Researcher: The target is an MBL fold metallo-hydrolase from Pseudomonadota.

Target sequence: MSTIEREESWAATMRVCMPWPGIMAFYDGRIENKRLYSQEANWLDDGAYSLGTATYVIYQGTEAVVYDTHMSLRHAAFIRHTLQSQGITDIRVVMSHWHTDHVAGNGAFSDCEIIACDLTRALLSENRERLETGKPPIKPVVMPTATFHNCLTLHVGTIELELRQLDIHSADGVVVKIPSLGLVLAGDTLEDTLTYVTEPDRLDTHLKELARFKQWHFQWLLPNHGRYEIIELGGYPRELIDATEKYVAQLIRLKTDSSLANLSLKEFAAESLATGAVAWFEPYEAVHRHNVEQVLALEGTYVDY

Starting minibinder: MSKYRIVAEFLRRLEAQGRIEEAHGIRRDVRGLNLDRMTFDELIDFLEELAEDEDIPEEVRRAIRRLIRFVRRARR

A model of the two together, with the target as the first chain:
């Protein structure tokens, strides 16, 4: 049975690294025999913490942009304290999307500009009660203070950030493209080992949006869920997109070939695991089972062929 | 012994010494390499090339040579 941490210690296993000049990564989770909230299944312990979560900060001089506020107020407070100790006084938040482990820490930045796409604000508003009554509850749910549609350019000192919407994983997805580094902060649009499917009726859109993403000019990817050792050294090459495409395509095939549900994760994603584009990680077995169940449980909206 | 861990610990030590730019340069050179799929001999060859790179400060090159000796022991 895992040890449950006191809330004041929830960020105690946070790891901080600098994968690129002007970028900090704040990684927590993948700690054996440790839970933060409870022994019962919940989004924090059986999601964000078990899978591992990274959020990022772009900074120069006294300015910073915080890309997602992490899995708790304590994690967000840790981030803010770290930035203050570096002499940063001018903080803005950019949200990747509305889901729990990306927004739980917004309250630690309630006095800052919080930028999101217009759809993220709408989804937070629609889901406010669910977030506030979840396990653990997210209280308060702090709303974006500014919104944009489709794209927005920001600067941190001389560093240009291109905020771009991608309808991948969640309809409101926002990534941060940093042209000077050839780098994209990818949120949950890509995950190692595999993508978490929240919208199983939109997998064709998912695949189309991945193809659009591949047309952009960049070399490196920093996802919010992945291996610390890869993130610490600067992130993933574009093969992570290819692995995600193959996985989504296989989930689409499941709609017409239910025998694919019998494959283990290692069999289902064998090619991408063999190349090393993604790595098997035991907690992603449950994510894979969830994804298969979501696809198979889809209402009878399929067109017969 | 994890070759990733060996390299990562070295980079963390450089950062702790205030050698931030040197650590970023080495991080860039190892980015995209599959460190744990390399042999120890391949890692040593890579590190020897770094130790001869005149763009790297001599103190850091000496630290790389110490790392090479450590990697040779870990090979056993």
């Amino acid at each position: 049975m895992s040890t449950i941490e006191r809330e004041e210690s929830w960020a105690a296993t946070m790891r901080v690294c600098m994968p690129w000049p002007g970028i900090m990564a704040f990684y927590d989770g993948r700690i054996e025999n440790k839970r933060l909230y409870s022994q019962e299944a919940n989004w924090l312990d059986d999601g964000a913490y078990s899978l591992g979560t990274a959020t990022y900060v772009i900074y120069q001089g006294t300015e910073a942009v915080v890309y997602d506020t992490h899995m708790s107020l304590r994690h967000a407070a840790f981030i803010r304290h770290t930035l203050q100790s570096q002499g940063i006084t001018d903080i803005r938040v950019v949200m990747s999307h509305w889901h729990t482990d990306h927004v739980a820490g917004n309250g630690a930045f309630s006095d800052c500009e919080i930028i999101a796409c217009d759809l993220t604000r709408a989804l937070l508003s629609e889901n406010r009660e669910r977030l506030e009554t979840g396990k653990p509850p997210i209280k308060p749910v702090v709303m974006p203070t500014a919104t944009f549609h489709n794209c927005l350019t920001l600067h941190v000192g001389t560093i240009e950030l291109e905020l771009r919407q991608l309808d991948i994983h969640s309809a409101d997805g926002v990534v941060v493209k940093i042209p000077s580094l050839g780098l994209v902060l990818a949120g949950d649009t890509l995950e190692d080992t595999l993508t978490y499917v929240t919208e199983p009726d939109r997998l064709d859109t998912h695949l189309k949006e991945l193809a659009r993403f591949k047309q952009w000019h960049f070399q490196w990817l920093l996802p919010n869920h992945g291996r610390y050792e890869i993130i610490e050294l600067g992130g993933y090459p574009r093969e992570l997109i290819d692995a995600t495409e193959k996985y989504v395509a296989q989930l689409i095939r499941l709609k017409t070939d239910s025998s694919l549900a019998n494959l283990s994760l290692k069999e289902f994603a064998a090619e991408s695991l063999a190349t090393g584009a993604v790595a098997w990680f035991e907690p992603y077995e449950a994510v894979h089972r969830h994804n298969v169940e979501q696809v198979l449980a889809l209402e009878g909206t399929y067109v017969d062929y | 012994m994890s070759k990733y861990r060996i390299v990562a610990e070295f980079l963390r030590r450089l950062e702790a010494q205030g050698r931030i730019e040197e650590a970023h340069g080495i991080r860039r050179d190892v980015r995209g390499l599959n460190l744990d799929r390399m042999t120890f001999d391949e890692l040593i060859d890579f590190l020897e090339e770094l130790a001869e790179d005149e763009d790297i400060p001599e103190e850091v090159r000496r630290a790389i040579r110490r790392l090479i000796r450590f990697v040779r022991r870990a090979r056993r």

Modeller: All structures and binding effects here are predicted, not measured.

Researcher: The first step is L11V/I20K/L35V. Binder Leu11 and Leu35 graze target Leu233, and binder Ile20 grazes target Met18. What happens?

Modeller: The variant is predicted to bind far worse, with no reliable placement on the target, so the starting sequence remains the working design. Shortening the leucines or putting a charge beside Met18 may weaken hydrophobic packing.

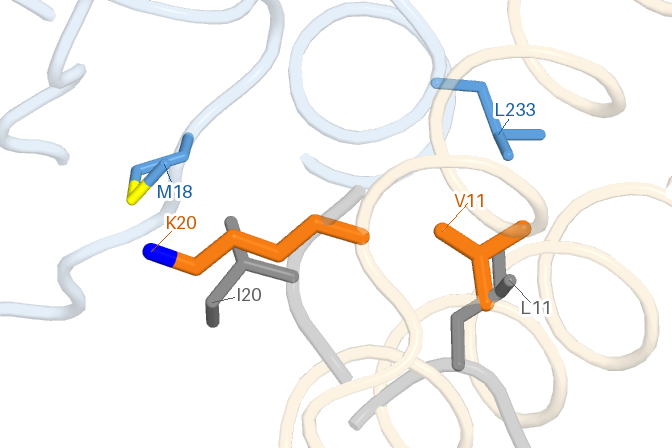
L11V and I20K are shown with target Met18 and Leu233, old side chains in gray, new ones in orange and target residues in blue. The close-ups each come from a single predicted structure, whose polar contacts are dashed; the description keeps to bonds found in a majority of the models.

Researcher: What about E15V/H24W/R37H? Binder Glu15 rests against target Met18, binder His24 against target Met18, Trp20 and Pro21, and binder Arg37 hydrogen-bonds to the backbone of target Ala274.

Modeller: This is expected to reduce affinity sharply, and no clear binding mode emerges. Tryptophan may crowd the target loop, or histidine may fall short of Ala274, but the effects cannot be separated.

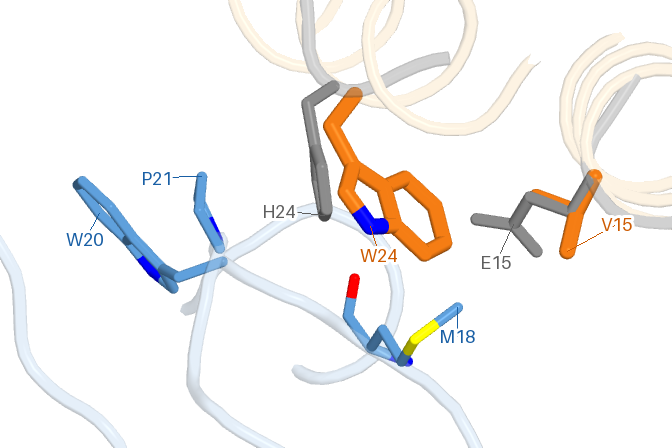
H24W and E15V are overlaid on the earlier pose, with target Met18, Trp20 and Pro21.

Researcher: Next is I20R/R27Q/R37N. Binder Ile20 and Arg37 sit as before. Arg27, on binder helix 2, hydrogen-bonds to the target backbone at Met18 and Glu232 and lies against Pro19 and Leu233.

Modeller: It scores far below the working design, and its placement is uncertain. Glutamine is plausibly too short to bridge those two target segments, though the other changes may contribute.

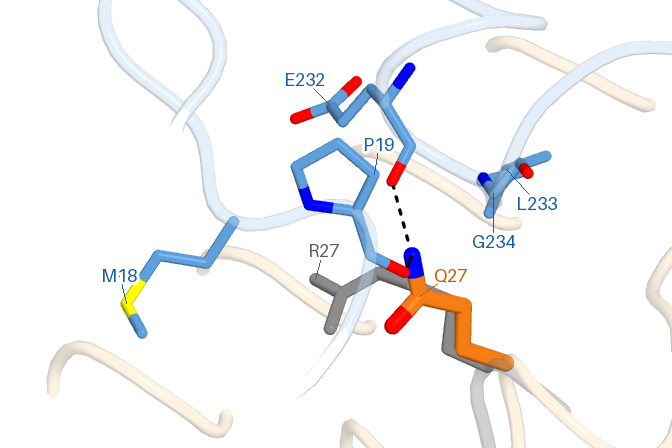
R27Q is shown with target Met18, Pro19, Glu232, Leu233 and Gly234.

Researcher: And D29R? Asp29, on binder helix 2, has no consistent target contact.

Modeller: That change is expected to enhance affinity and joins the working design. Arg29 makes no lasting contact either, so the contacts leave the gain unexplained.

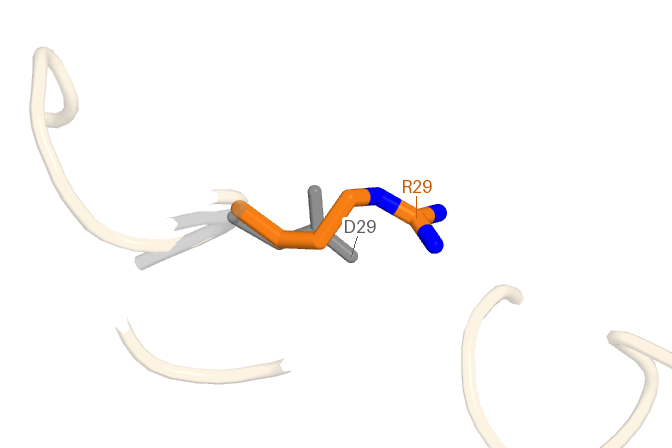
D29R is shown, with no target residue close enough to draw.

Researcher: How does A8N/I20M fare? Ala8, on binder helix 1, brushes target Glu232 and Leu233, while binder Ile20 just reaches target Met18.

Modeller: The modelled interface improves, and both changes carry forward. Asn8 hydrogen-bonds to the backbone of target Glu229 and nestles against Glu232 and Leu233. Binder Met20 settles against target Met18, and binder Arg37 gains a bond to the backbone of target Thr275. The amide's hydrogen bond and methionine's flexible reach may both help, though neither is tested alone.

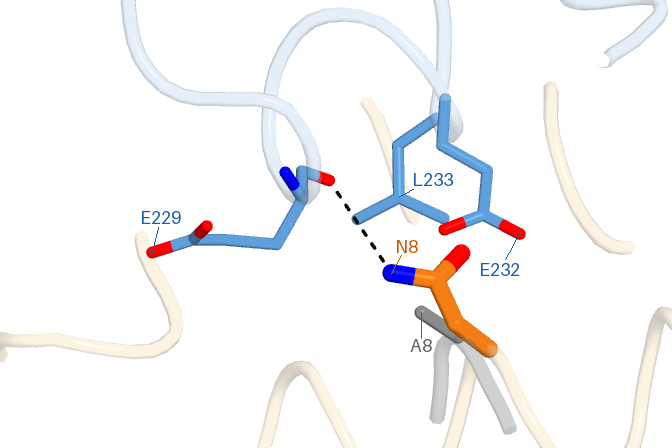
A8N is shown with target Glu229, Glu232 and Leu233.

Researcher: Then G32E. Gly32, in a binder loop, lightly touches target Trp220.

Modeller: It is expected to hurt badly, leaving no dependable pose. The loop may need glycine's backbone freedom, or lack room for a charged side chain beside the tryptophan.

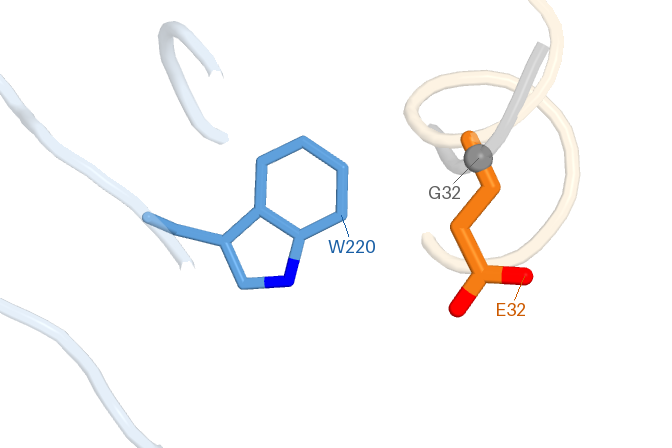
G32E is overlaid on the earlier pose, with target Trp220.

Researcher: What of N8D/L11Q/E15K, all on binder helix 1? Asn8 bonds to the backbone of target Glu229, while Leu11 and Glu15 skim target Leu233 and Met18, respectively.

Modeller: Predicted binding is much worse, with no trustworthy placement. Aspartate cannot donate asparagine's side-chain hydrogen bond and may be repelled by target Glu229 and Glu232, although any of these changes could matter.

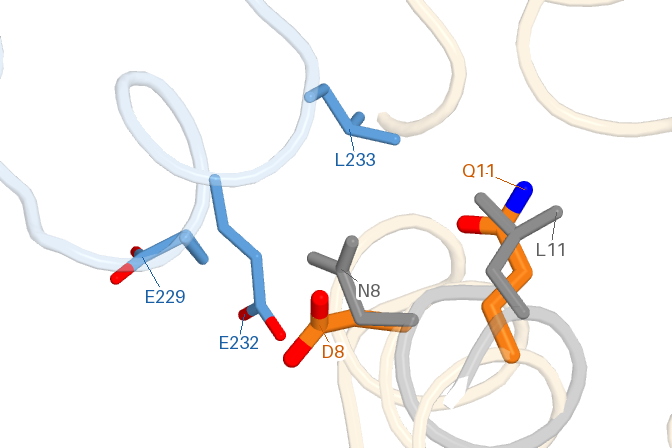
N8D and L11Q are overlaid on the earlier pose, with target Glu229, Glu232 and Leu233.

Researcher: The next step is N8K/R27F/R31V. Binder Asn8 and Arg27 bond to the target backbone at Glu229 and Glu232, respectively. Arg31, in a binder loop, bonds to it at Pro19 and Leu233 and lies against target Trp20, Trp220 and Gly234.

Modeller: The modelled interface deteriorates greatly, and the binder sits differently. Its Lys8 bonds to the target backbone at Met18, Pro19 and Glu232, its Phe27 covers target Pro19, Trp20 and Pro21, and its Val31 meets both tryptophans. These contacts apparently cannot replace the original hydrogen-bond network.

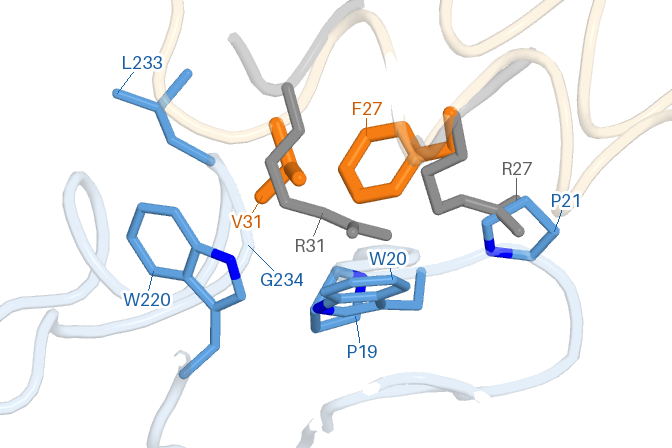
R27F and R31V are shown with the old binder overlaid on the new pose, near target Pro19, Trp20, Pro21 and Trp220.

Researcher: And R13E/F46H/I56Y? Binder Arg13 in helix 1, Phe46 in helix 3 and Ile56 in a loop all lack stable target contacts.

Modeller: This variant is predicted to bind better and becomes the working design. None of the new residues engages the target steadily, and binder Val30 loses its packing against target Leu233, so the contacts offer no explanation.

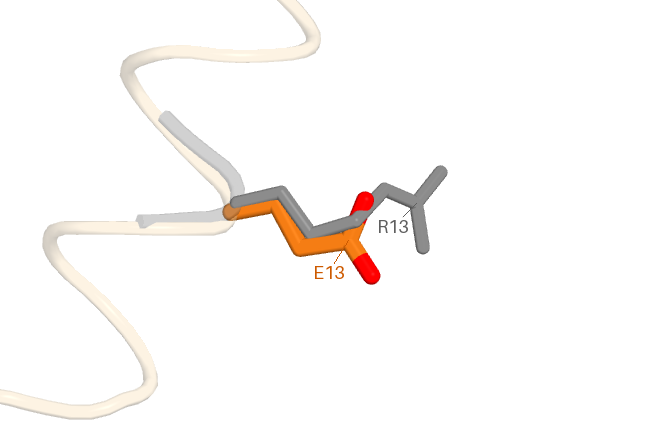
R13E is shown, with no target residue near enough to draw.

Researcher: What does H24F/F40W do? Binder His24 lies against target Met18, Trp20 and Pro21, while Phe40, on binder helix 3, has no regular target partner.

Modeller: It scores about level with the working design and is not kept. Phe24 touches the same residues as histidine, and Trp40 adds no lasting contact.

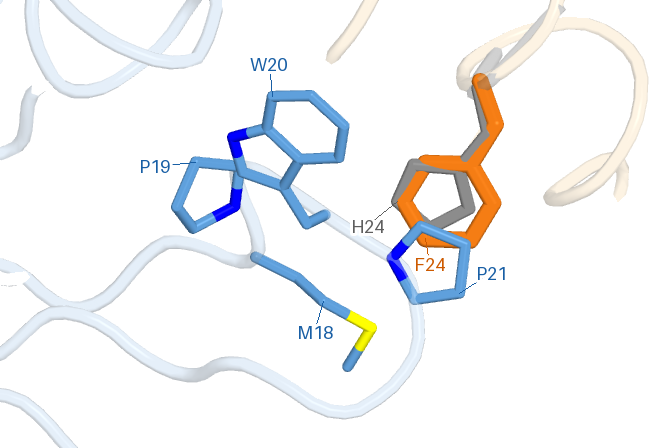
H24F is shown with target Met18, Pro19, Trp20 and Pro21.

Researcher: Now R27M/R31E. Between them, these binder arginines bond to the target backbone at Pro19, Glu232 and Leu233.

Modeller: The pair is expected to reduce affinity severely, and no convincing pose remains. Neither new side chain can donate hydrogen bonds to backbone carbonyls, which is a likely cause.

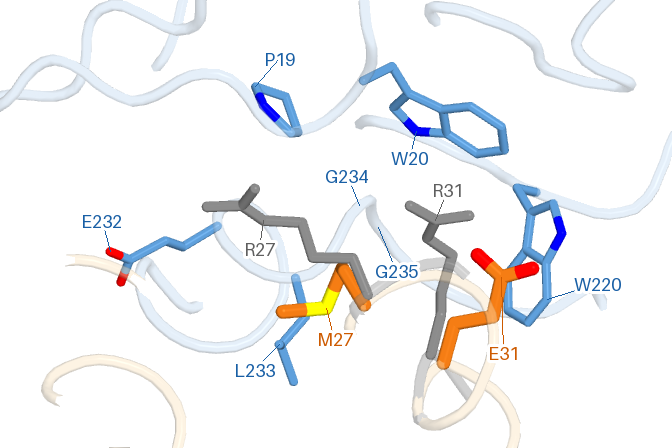
R31E and R27M are overlaid on the earlier pose, near target Pro19, Trp20, Trp220, Glu232 and Leu233.

Researcher: What about H24F alone, replacing the histidine against target Met18, Trp20 and Pro21?

Modeller: Predicted binding is essentially unchanged, so His24 stays. Phenylalanine keeps those contacts, suggesting that a single flat ring serves here, polar or not.

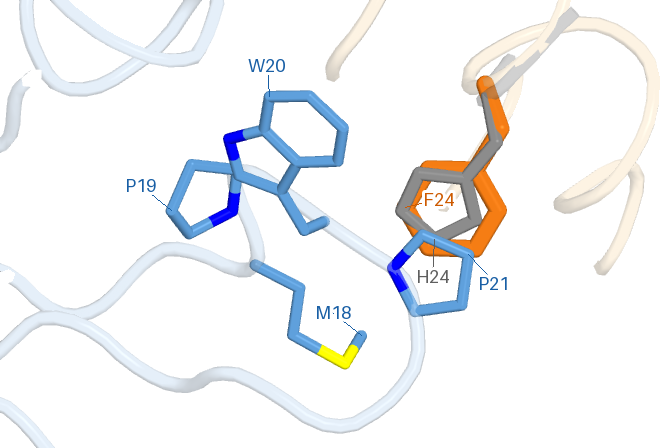
H24F appears beside target Met18, Pro19, Trp20 and Pro21.

Researcher: And R62E? Arg62, on binder helix 4, makes no persistent target contact.

Modeller: It is expected to make little difference and is not carried forward. Glu62 also lacks a steady target partner, probably explaining why the charge reversal is tolerated.

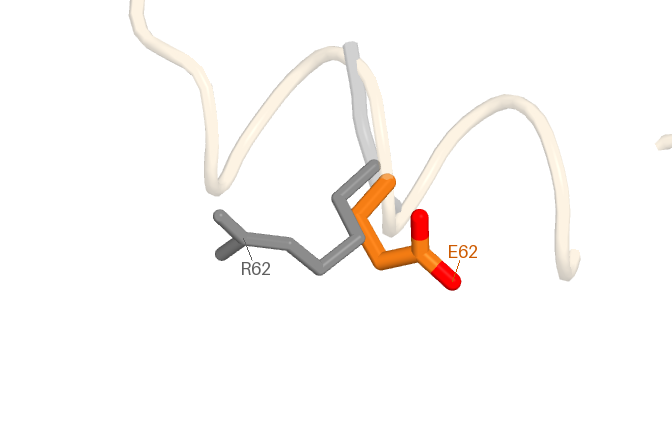
R62E is shown, with no target residue within drawing range.

Researcher: How about L11Y/R31M? Binder Leu11 grazes target Leu233, and binder Arg31 bonds to the target backbone while lying against Trp20 and Trp220.

Modeller: That scores far below the working design, without a credible placement. Methionine offers a long nonpolar chain but lacks arginine's hydrogen-bond donors, which may explain the loss. The bulkier tyrosine could also interfere.

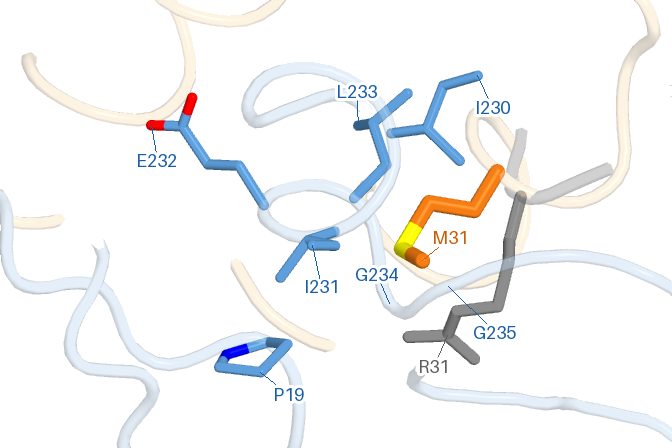
R31M is overlaid on the earlier pose, near target Pro19, Leu233 and Gly234.

Researcher: Which design is best overall?

Modeller: The one carrying A8N/R13E/I20M/D29R/F46H/I56Y. It is predicted to bind far better than the start, with a confidently modelled interface.

Final sequence: MSKYRIVNEFLRELEAQGRMEEAHGIRRRVRGLNLDRMTFDELIDHLEELAEDEDYPEEVRRAIRRLIRFVRRARR

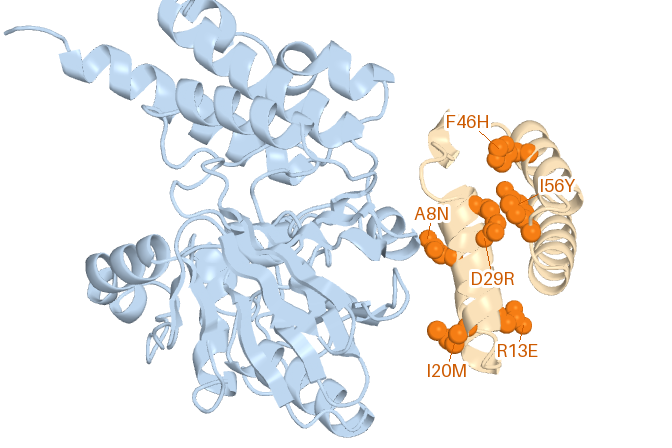
The whole final complex shows the target in pale blue and the binder in pale orange, with changed side chains as orange spheres.

Researcher: What does this target want from a binder?

Modeller: The predictions favor side chains that donate hydrogen bonds to its backbone while covering its nonpolar surface. Binder Arg27 and Arg31 do both, spanning the target's Pro19 loop and the helix bearing Glu232 and Leu233. Binder Asn8 bonds to the target backbone at Glu229, and binder Arg37 does so at Leu273 and Ala274.

For packing, they favor binder Tyr4 against target Glu229, Ile230 and Leu233, a flexible binder Met20 against target Met18, and histidine or phenylalanine at binder position 24. Salt bridges join binder Arg12 to target Glu232 and binder Asp36 to target Arg227, though binder positions 4, 12 and 36 are never varied.

The predictions argue against glutamate in place of binder Gly32. They also disfavor replacing binder Arg27, Arg31 or Leu11, or placing a charge at position 8 or 20, though that evidence comes only from combined changes.